Client: The target is Cupin, from Pseudomonadota.

Target sequence: MDTLLQTDSAWDGAPYANYPSGRPEISVLRITVPAHSVLPWHTHPMPNAGYVLSGTITVEKPDGEKRTVNAGDVLPETVGSVHRGVTGDSPVTLIVFYAGSKGMPLSQRR

Starting antibody Fv: VH: QVQLQESGPGLVAPSQSLSITCTVSGFPVSTQIMNWVRQPPGKGLEWLGMIDPIEEKLYNSALKSRLSISKDNSKSQVFLKMNSLHTDDTARYYCARETDKGMDYWGQGTTVTVSS VL: DIVLTQSPASLSASVGETVTITCRASGNIDNELAWYQQKQGKSPQLLVYYASKLLDGVPSRFSGSGSGTQYSLKINSLQPDDFGSYYCQHDYGPSTFGGGTKLEIK

Modelled complex:
Amino acid sequence: MDTLLQTDSAWDGAPYANYPSGRPEISVLRITVPAHSVLPWHTHPMPNAGYVLSGTITVEKPDGEKRTVNAGDVLPETVGSVHRGVTGDSPVTLIVFYAGSKGMPLSQRR
Amino acid sequence: QVQLQESGPGLVAPSQSLSITCTVSGFPVSTQIMNWVRQPPGKGLEWLGMIDPIEEKLYNSALKSRLSISKDNSKSQVFLKMNSLHTDDTARYYCARETDKGMDYWGQGTTVTVSS
Amino acid sequence: DIVLTQSPASLSASVGETVTITCRASGNIDNELAWYQQKQGKSPQLLVYYASKLLDGVPSRFSGSGSGTQYSLKINSLQPDDFGSYYCQHDYGPSTFGGGTKLEIK
Repeated sequence: MDTLLQTDSAWDGAPYANYPSGRPEISVLRITVPAHSVLPWHTHPMPNAGYVLSGTITVEKPDGEKRTVNAGDVLPETVGSVHRGVTGDSPVTLIVFYAGSKGMPLSQRR
Repeated sequence: QVQLQESGPGLVAPSQSLSITCTVSGFPVSTQIMNWVRQPPGKGLEWLGMIDPIEEKLYNSALKSRLSISKDNSKSQVFLKMNSLHTDDTARYYCARETDKGMDYWGQGTTVTVSS
Repeated sequence: DIVLTQSPASLSASVGETVTITCRASGNIDNELAWYQQKQGKSPQLLVYYASKLLDGVPSRFSGSGSGTQYSLKINSLQPDDFGSYYCQHDYGPSTFGGGTKLEIK
């Protein structure tokens, strides 16, 4: 058994608050991002974590803070902080788990 | 050379649907955010919506019930559809590429007139 | 949605003058503001992004400034090629444009 992630803080060091109130609704997405992509700036209203199934992605903030995540690693994503994903020479496939509540959007463009 | 060219129907009757195609070259449409913007005659610019590399879409809130944006990466094309047309939808329609520096390349636009 | 109020709506000026166009947002947009120029009969062209950063190839007589809810575009030493319409645009959620400023030769 390998622990891929156990944390109470996002990748930028910000502590997670409480899980959202209300009836839970779990989402698991497979996201394929082409090579040389710059995704829109966005936020998430709930704790979420992304496993990199293949490829590499860089997550960055508007102030230039960033983290590169390789295949086999898990990114604990920020809640409420503006960020975006960027790919280089190869595409990335992610499996992303969202710990939301019924009726919550998974992301909001900023 | 980056180029974008819009192609649309020209004249459309009220209550019908509008379909416009943006054909791009010089960059892969799969990797960029693509925007639609319109300009009624003698008036300002109005943002309509966008589609991103993972095919997420965002629309002008006042118009989103009538709008649909899609793309075909293999044909380097982005599509705008607008339903339930009114004469107020008469405008020049543009597609534009967006990078982290904003909408840096625009097509020349195509004029759509909504009239009986 | 965030509304951009652009002023003035029109402006007459002479070659060599300095002009300033303002854009006020109805809420904080964290410098996610761009300025576009549109000459009559042409497509808009990006001048300034992220409130104050000048796109490569844009003359240095253009400058953007501001933060929070208040932003401006300044054009020093107007040239004949600078006359046309100017629009601010924010990308903070669903995007909107300002109402535009028509800059005419006096």

Consultant: All structures and binding effects here are a prediction model's presumably sensible guesses, not measurements.

Client: Numbering sequentially along each chain, the first trial makes heavy-chain T to K at position 31 and light-chain Y to W at position 92. What happens?

Consultant: The starting antibody has no reliable placement on the target, so its contacts are unknown. The pair is predicted to impair binding. The variant cannot be placed either, and the start remains the working design.

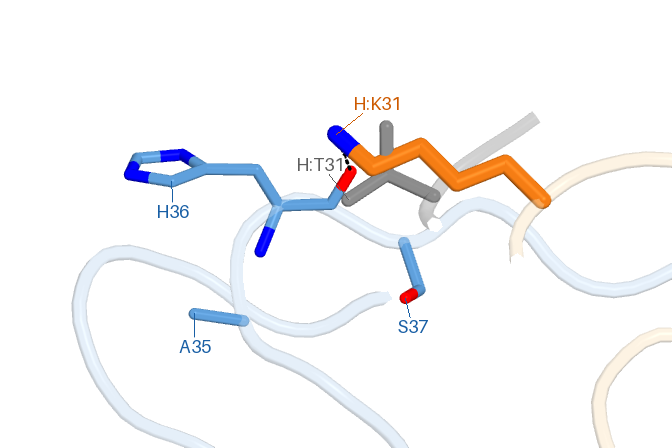
Heavy-chain T to K at position 31, old side chain gray and new orange, with target A35, H36 and S37 in blue. The close-ups each come from a single predicted structure, whose polar contacts are dashed; only those that persist from model to model count as bonds in the text.

Client: What about heavy-chain E to Y at position 56 and E to V at position 98?

Consultant: These glutamates, in the binding loops CDR-H2 and CDR-H3, have no known partners. The variant is inferior by the score. It sheds two negative charges, but no dependable contacts explain the result.

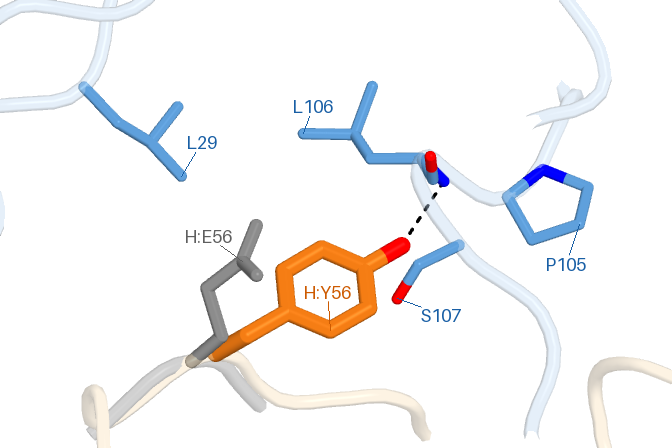
Heavy-chain E to Y at position 56, old binder overlaid on the new pose, with target L29, P105, L106 and S107.

Client: And heavy-chain L to I at position 58, with light-chain Y to W at position 92?

Consultant: They sit in CDR-H2 and CDR-L3, contacts unknown. Together they are expected to hurt. The pose stays uncertain, and neither mutation can be blamed alone.

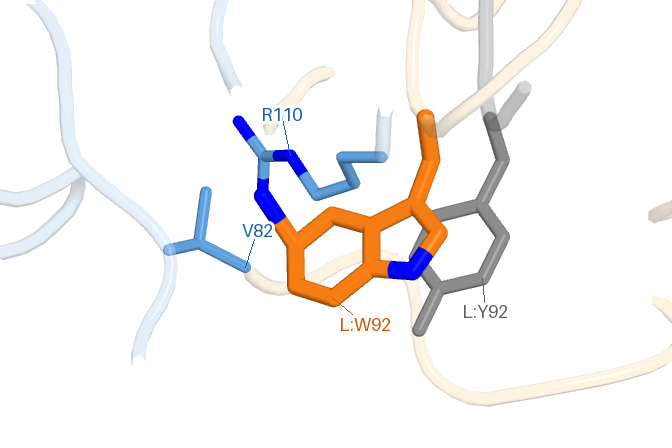
Light-chain Y to W at position 92, with target V82 and R110.

Client: How does light-chain G to L at position 93 fare?

Consultant: This CDR-L3 glycine has no assignable partner. With leucine, the antibody is less likely to bind, by the model. No clear pose emerges, though the loop may need glycine's flexibility.

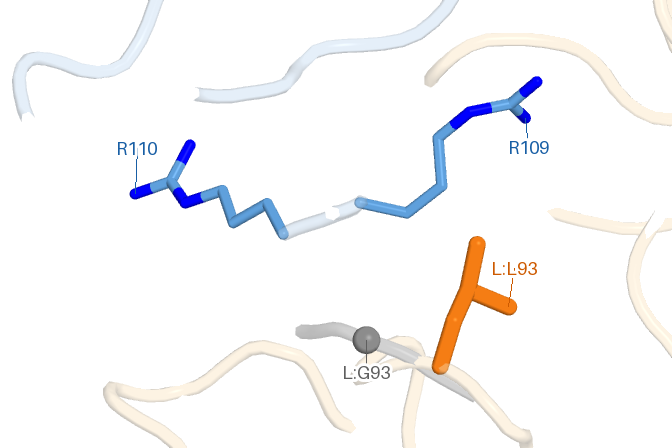
Light-chain G to L at position 93, with target R109 and R110.

Client: Next come heavy-chain E to W at position 98 and light-chain Y to W at position 92.

Consultant: Both enlarge CDR3 residues whose contacts are undetermined. The combination is predicted to impair binding, and the added aromatic bulk brings no settled interface.

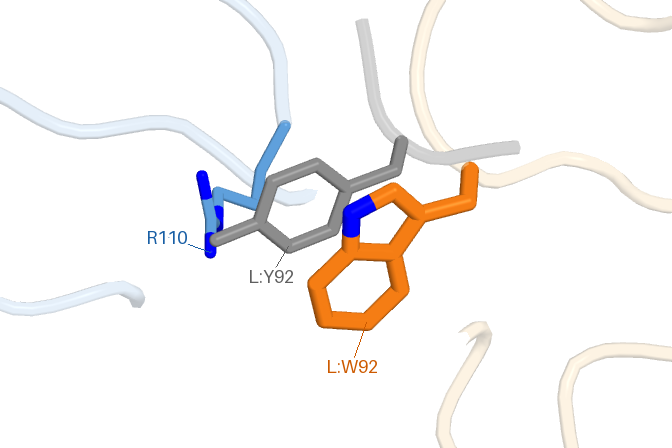
Light-chain Y to W at position 92, with target R110.

Client: What of heavy-chain L to G at position 58?

Consultant: This removes a CDR-H2 side chain of unknown role. It is expected to hurt, for reasons the unreliable pose cannot reveal.

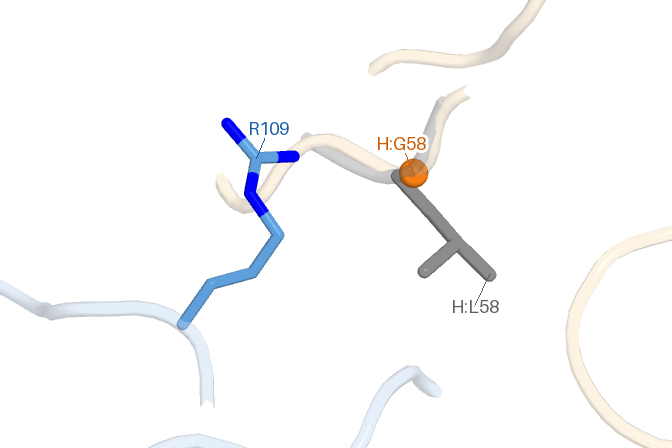
Heavy-chain L to G at position 58, old binder overlaid on the new pose, with target R109.

Client: And heavy-chain T to Y at position 31 with L to I at position 58?

Consultant: Neither original residue has established contacts. By the score, adding a ring in CDR-H1 while shifting a branch in CDR-H2 is inferior. Placement remains too doubtful to say why.

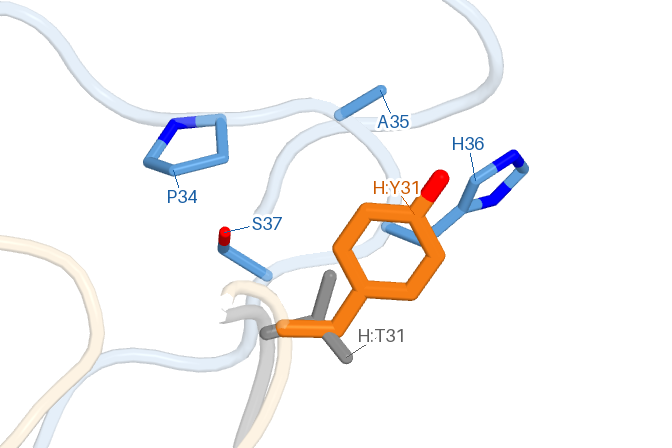
Heavy-chain T to Y at position 31, with target P34, A35, H36 and S37.

Client: What does light-chain Y to R at position 92 do?

Consultant: The tyrosine's partners are unresolved. Arginine makes the antibody less likely to bind, by the model. Repulsion from target arginines is conceivable, but there is no trustworthy pose to support it.

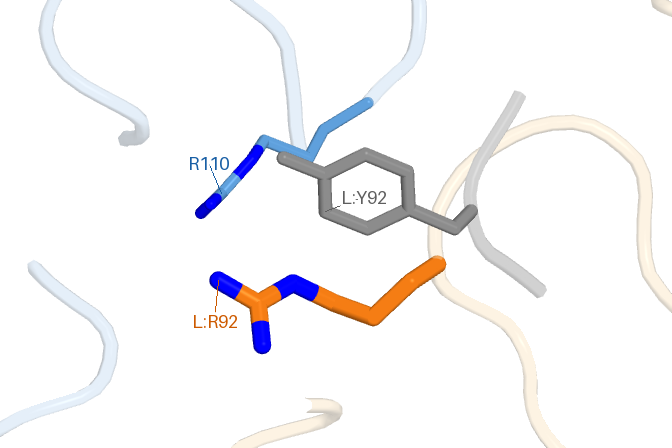
Light-chain Y to R at position 92, with target R110.

Client: How about heavy-chain M to F at position 50?

Consultant: This CDR-H2 methionine has no defined contacts. Phenylalanine is predicted to impair binding. The interface stays unresolved; perhaps a rigid ring fits less easily than a flexible chain.

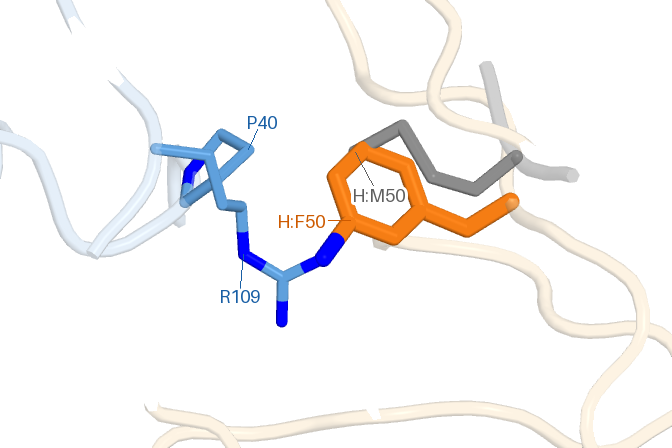
Heavy-chain M to F at position 50, with target P40 and R109.

Client: And heavy-chain T to S at position 31?

Consultant: This removes a methyl group from the CDR-H1 threonine, whose contacts are unknown. The result is far superior by the score and becomes the working design. The antibody now has a credible pose, with its S31 just brushing target A35, H36, S37 and V38. Such light contact hardly explains the gain, but the methyl may crowd this target loop. Bulkier lysine and tyrosine fit that idea, although both come with other mutations.

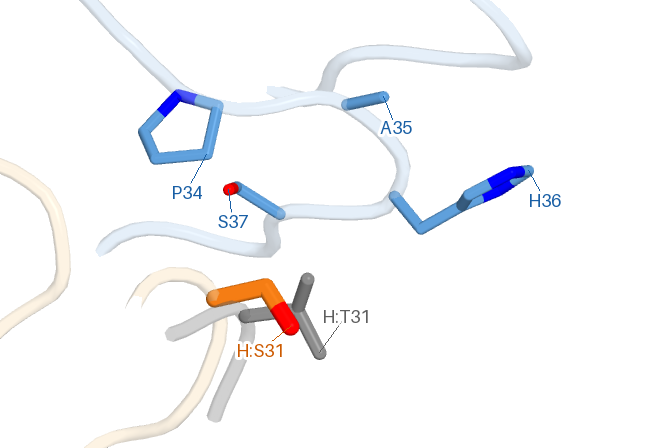
Heavy-chain T to S at position 31, with target P34, A35, H36 and S37.

Client: From there, what about heavy-chain I to Q at position 54 and light-chain E to L at position 32?

Consultant: Heavy-chain I54, in CDR-H2, rests against target I31, V33 and L39, while light-chain E32, in CDR-L1, forms a salt bridge with target R110. The pair is expected to hurt greatly, and the pose becomes unreliable. Glutamine probably suits that hydrophobic patch poorly, and leucine cannot pair with a charge, but their effects are not separable.

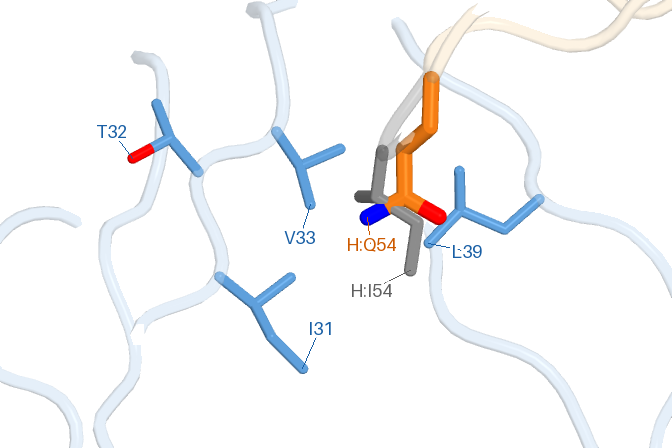
Heavy-chain I to Q at position 54, with target I31, T32, V33 and L39.

Client: What follows from heavy-chain I to G at position 33?

Consultant: This CDR-H1 isoleucine lies against target P40. With glycine, the antibody is far less likely to bind, by the model. It loses its defined placement, plausibly because glycine leaves the proline uncovered and loosens the antibody loop.

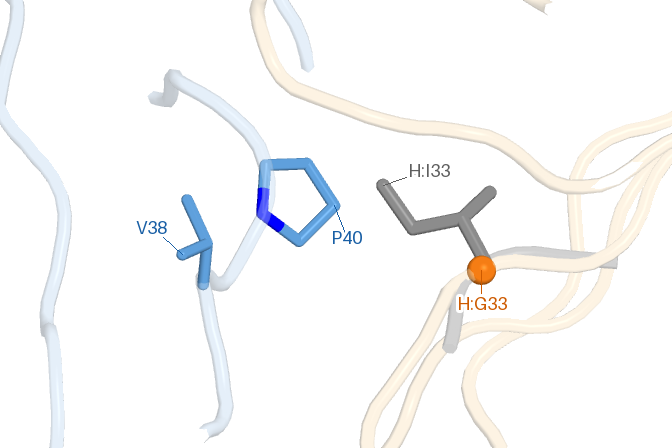
Heavy-chain I to G at position 33, with target V38 and P40.

Client: And heavy-chain S to T at position 31 with D to Y at position 100?

Consultant: The serine grazes target A35 through V38, and the CDR-H3 aspartate makes a salt bridge with target R84. This variant is far inferior by the score and has no dependable pose. Restoring threonine alone would recreate the starting design, so the cost of losing the salt bridge is unclear.

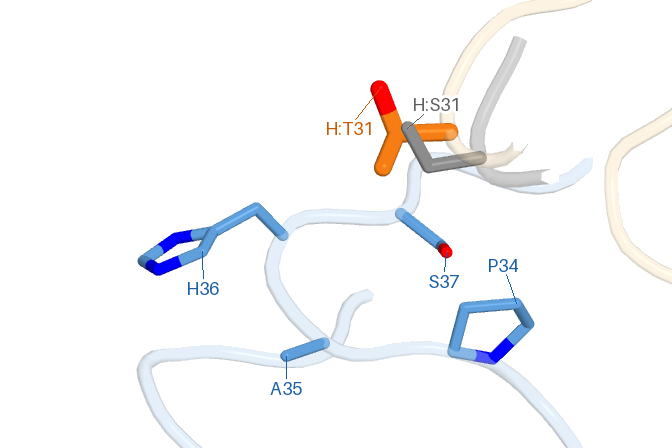
Heavy-chain S to T at position 31, with target P34, A35, H36 and S37.

Client: What about light-chain E to R at position 32 and D to G at position 91?

Consultant: The glutamate forms a salt bridge with target R110, and the CDR-L3 aspartate forms one with target R109. Replacing both is predicted to improve binding, and both mutations join the working design.

Light-chain R32 lies along target R110 and hydrogen-bonds to its backbone, while the backbone of light-chain G91 bonds to target R109. Light-chain G93 also gains a backbone-to-backbone hydrogen bond with R109, though heavy-chain M50 loses contact with that arginine. Target R110 ends the sequence, so its terminal carboxylate may welcome a positive side chain, and glycine may let CDR-L3 settle closer. Neither mutation earns the credit alone.

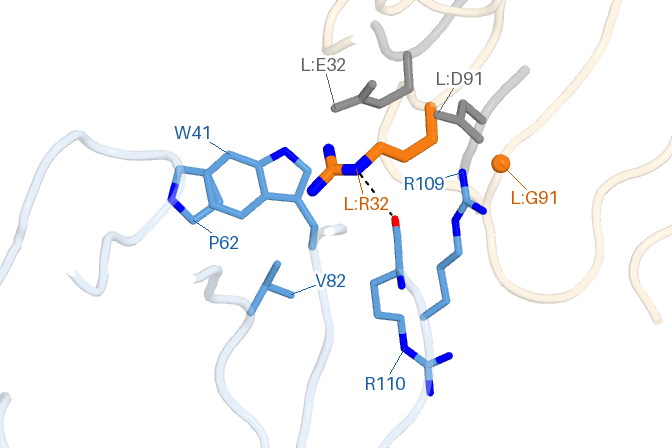
Light-chain E to R at position 32 and D to G at position 91, with target W41, P62, V82, R109 and R110.

Client: How do heavy-chain S to A at position 30 and light-chain K to N at position 53 fare?

Consultant: The CDR-H1 serine leans on target P34, and the CDR-L2 lysine makes no consistent target contact. The pair is expected to help and is carried forward. Alanine keeps the proline contact, while asparagine finds no lasting partner. A methyl may suit the nonpolar ring better than a hydroxyl, but an indirect light-chain effect is also possible.

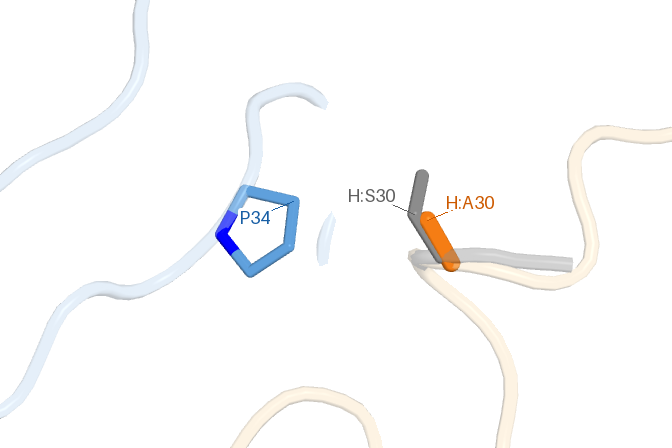
Heavy-chain S to A at position 30, with target P34.

Client: And heavy-chain D to E at position 52?

Consultant: This CDR-H2 aspartate sits against target P40. Glutamate is inferior by the score, so the working design stands. It touches the same proline with the same charge, suggesting that its extra length fits less well.

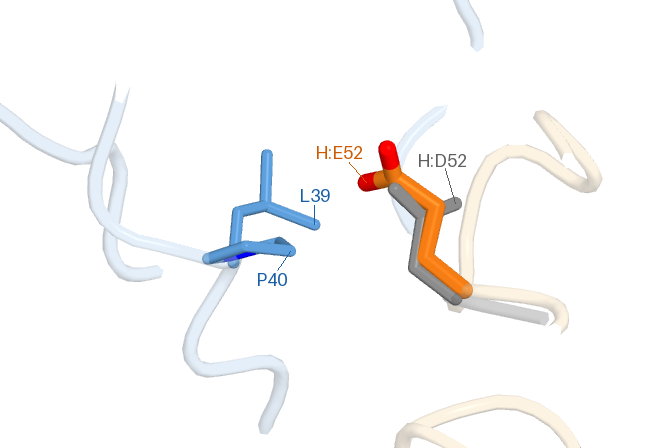
Heavy-chain D to E at position 52, with target L39 and P40.

Client: Which design comes out best overall?

Consultant: It carries heavy-chain A30 and S31 with light-chain R32, N53 and G91. It is far superior to the start by the score, with a confidently predicted interface.

Final sequence: VH: QVQLQESGPGLVAPSQSLSITCTVSGFPVASQIMNWVRQPPGKGLEWLGMIDPIEEKLYNSALKSRLSISKDNSKSQVFLKMNSLHTDDTARYYCARETDKGMDYWGQGTTVTVSS VL: DIVLTQSPASLSASVGETVTITCRASGNIDNRLAWYQQKQGKSPQLLVYYASNLLDGVPSRFSGSGSGTQYSLKINSLQPDDFGSYYCQHGYGPSTFGGGTKLEIK

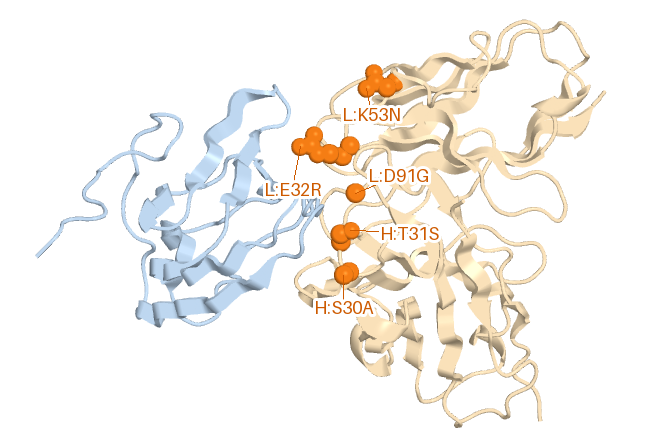
The whole final complex, target pale blue and binder pale orange, with side chains that differ from the start as orange spheres.

Client: What does this target want from a binder?

Consultant: The predictions favor small side chains at heavy-chain positions 30 and 31, beside target P34 and S37, with serine at 31 the clearest lesson. They also favor nonpolar cover from heavy-chain I33, P53 and I54 over target I31, V33, P34, L39 and P40, with the short heavy-chain D52 alongside.

The target's arginines carry the rest of the modelled interface. Acidic heavy-chain E98 and D100 pair with target R109 and R84 respectively, and heavy-chain L58 and, once again, M50 touch R109. Light-chain R32 and aromatic Y92 lie against target R110, while light-chain R32 and flexible G93 hydrogen-bond to the target backbone, so not every arginine needs an acidic partner.

The predictions argue against threonine at heavy-chain 31, glycine at heavy-chain 33 or 58, added bulk at heavy-chain 50 or 52 or light-chain 93, and arginine at light-chain 92. Replacing heavy-chain I54, E98 or D100 also looks risky, though that evidence comes only from paired mutations.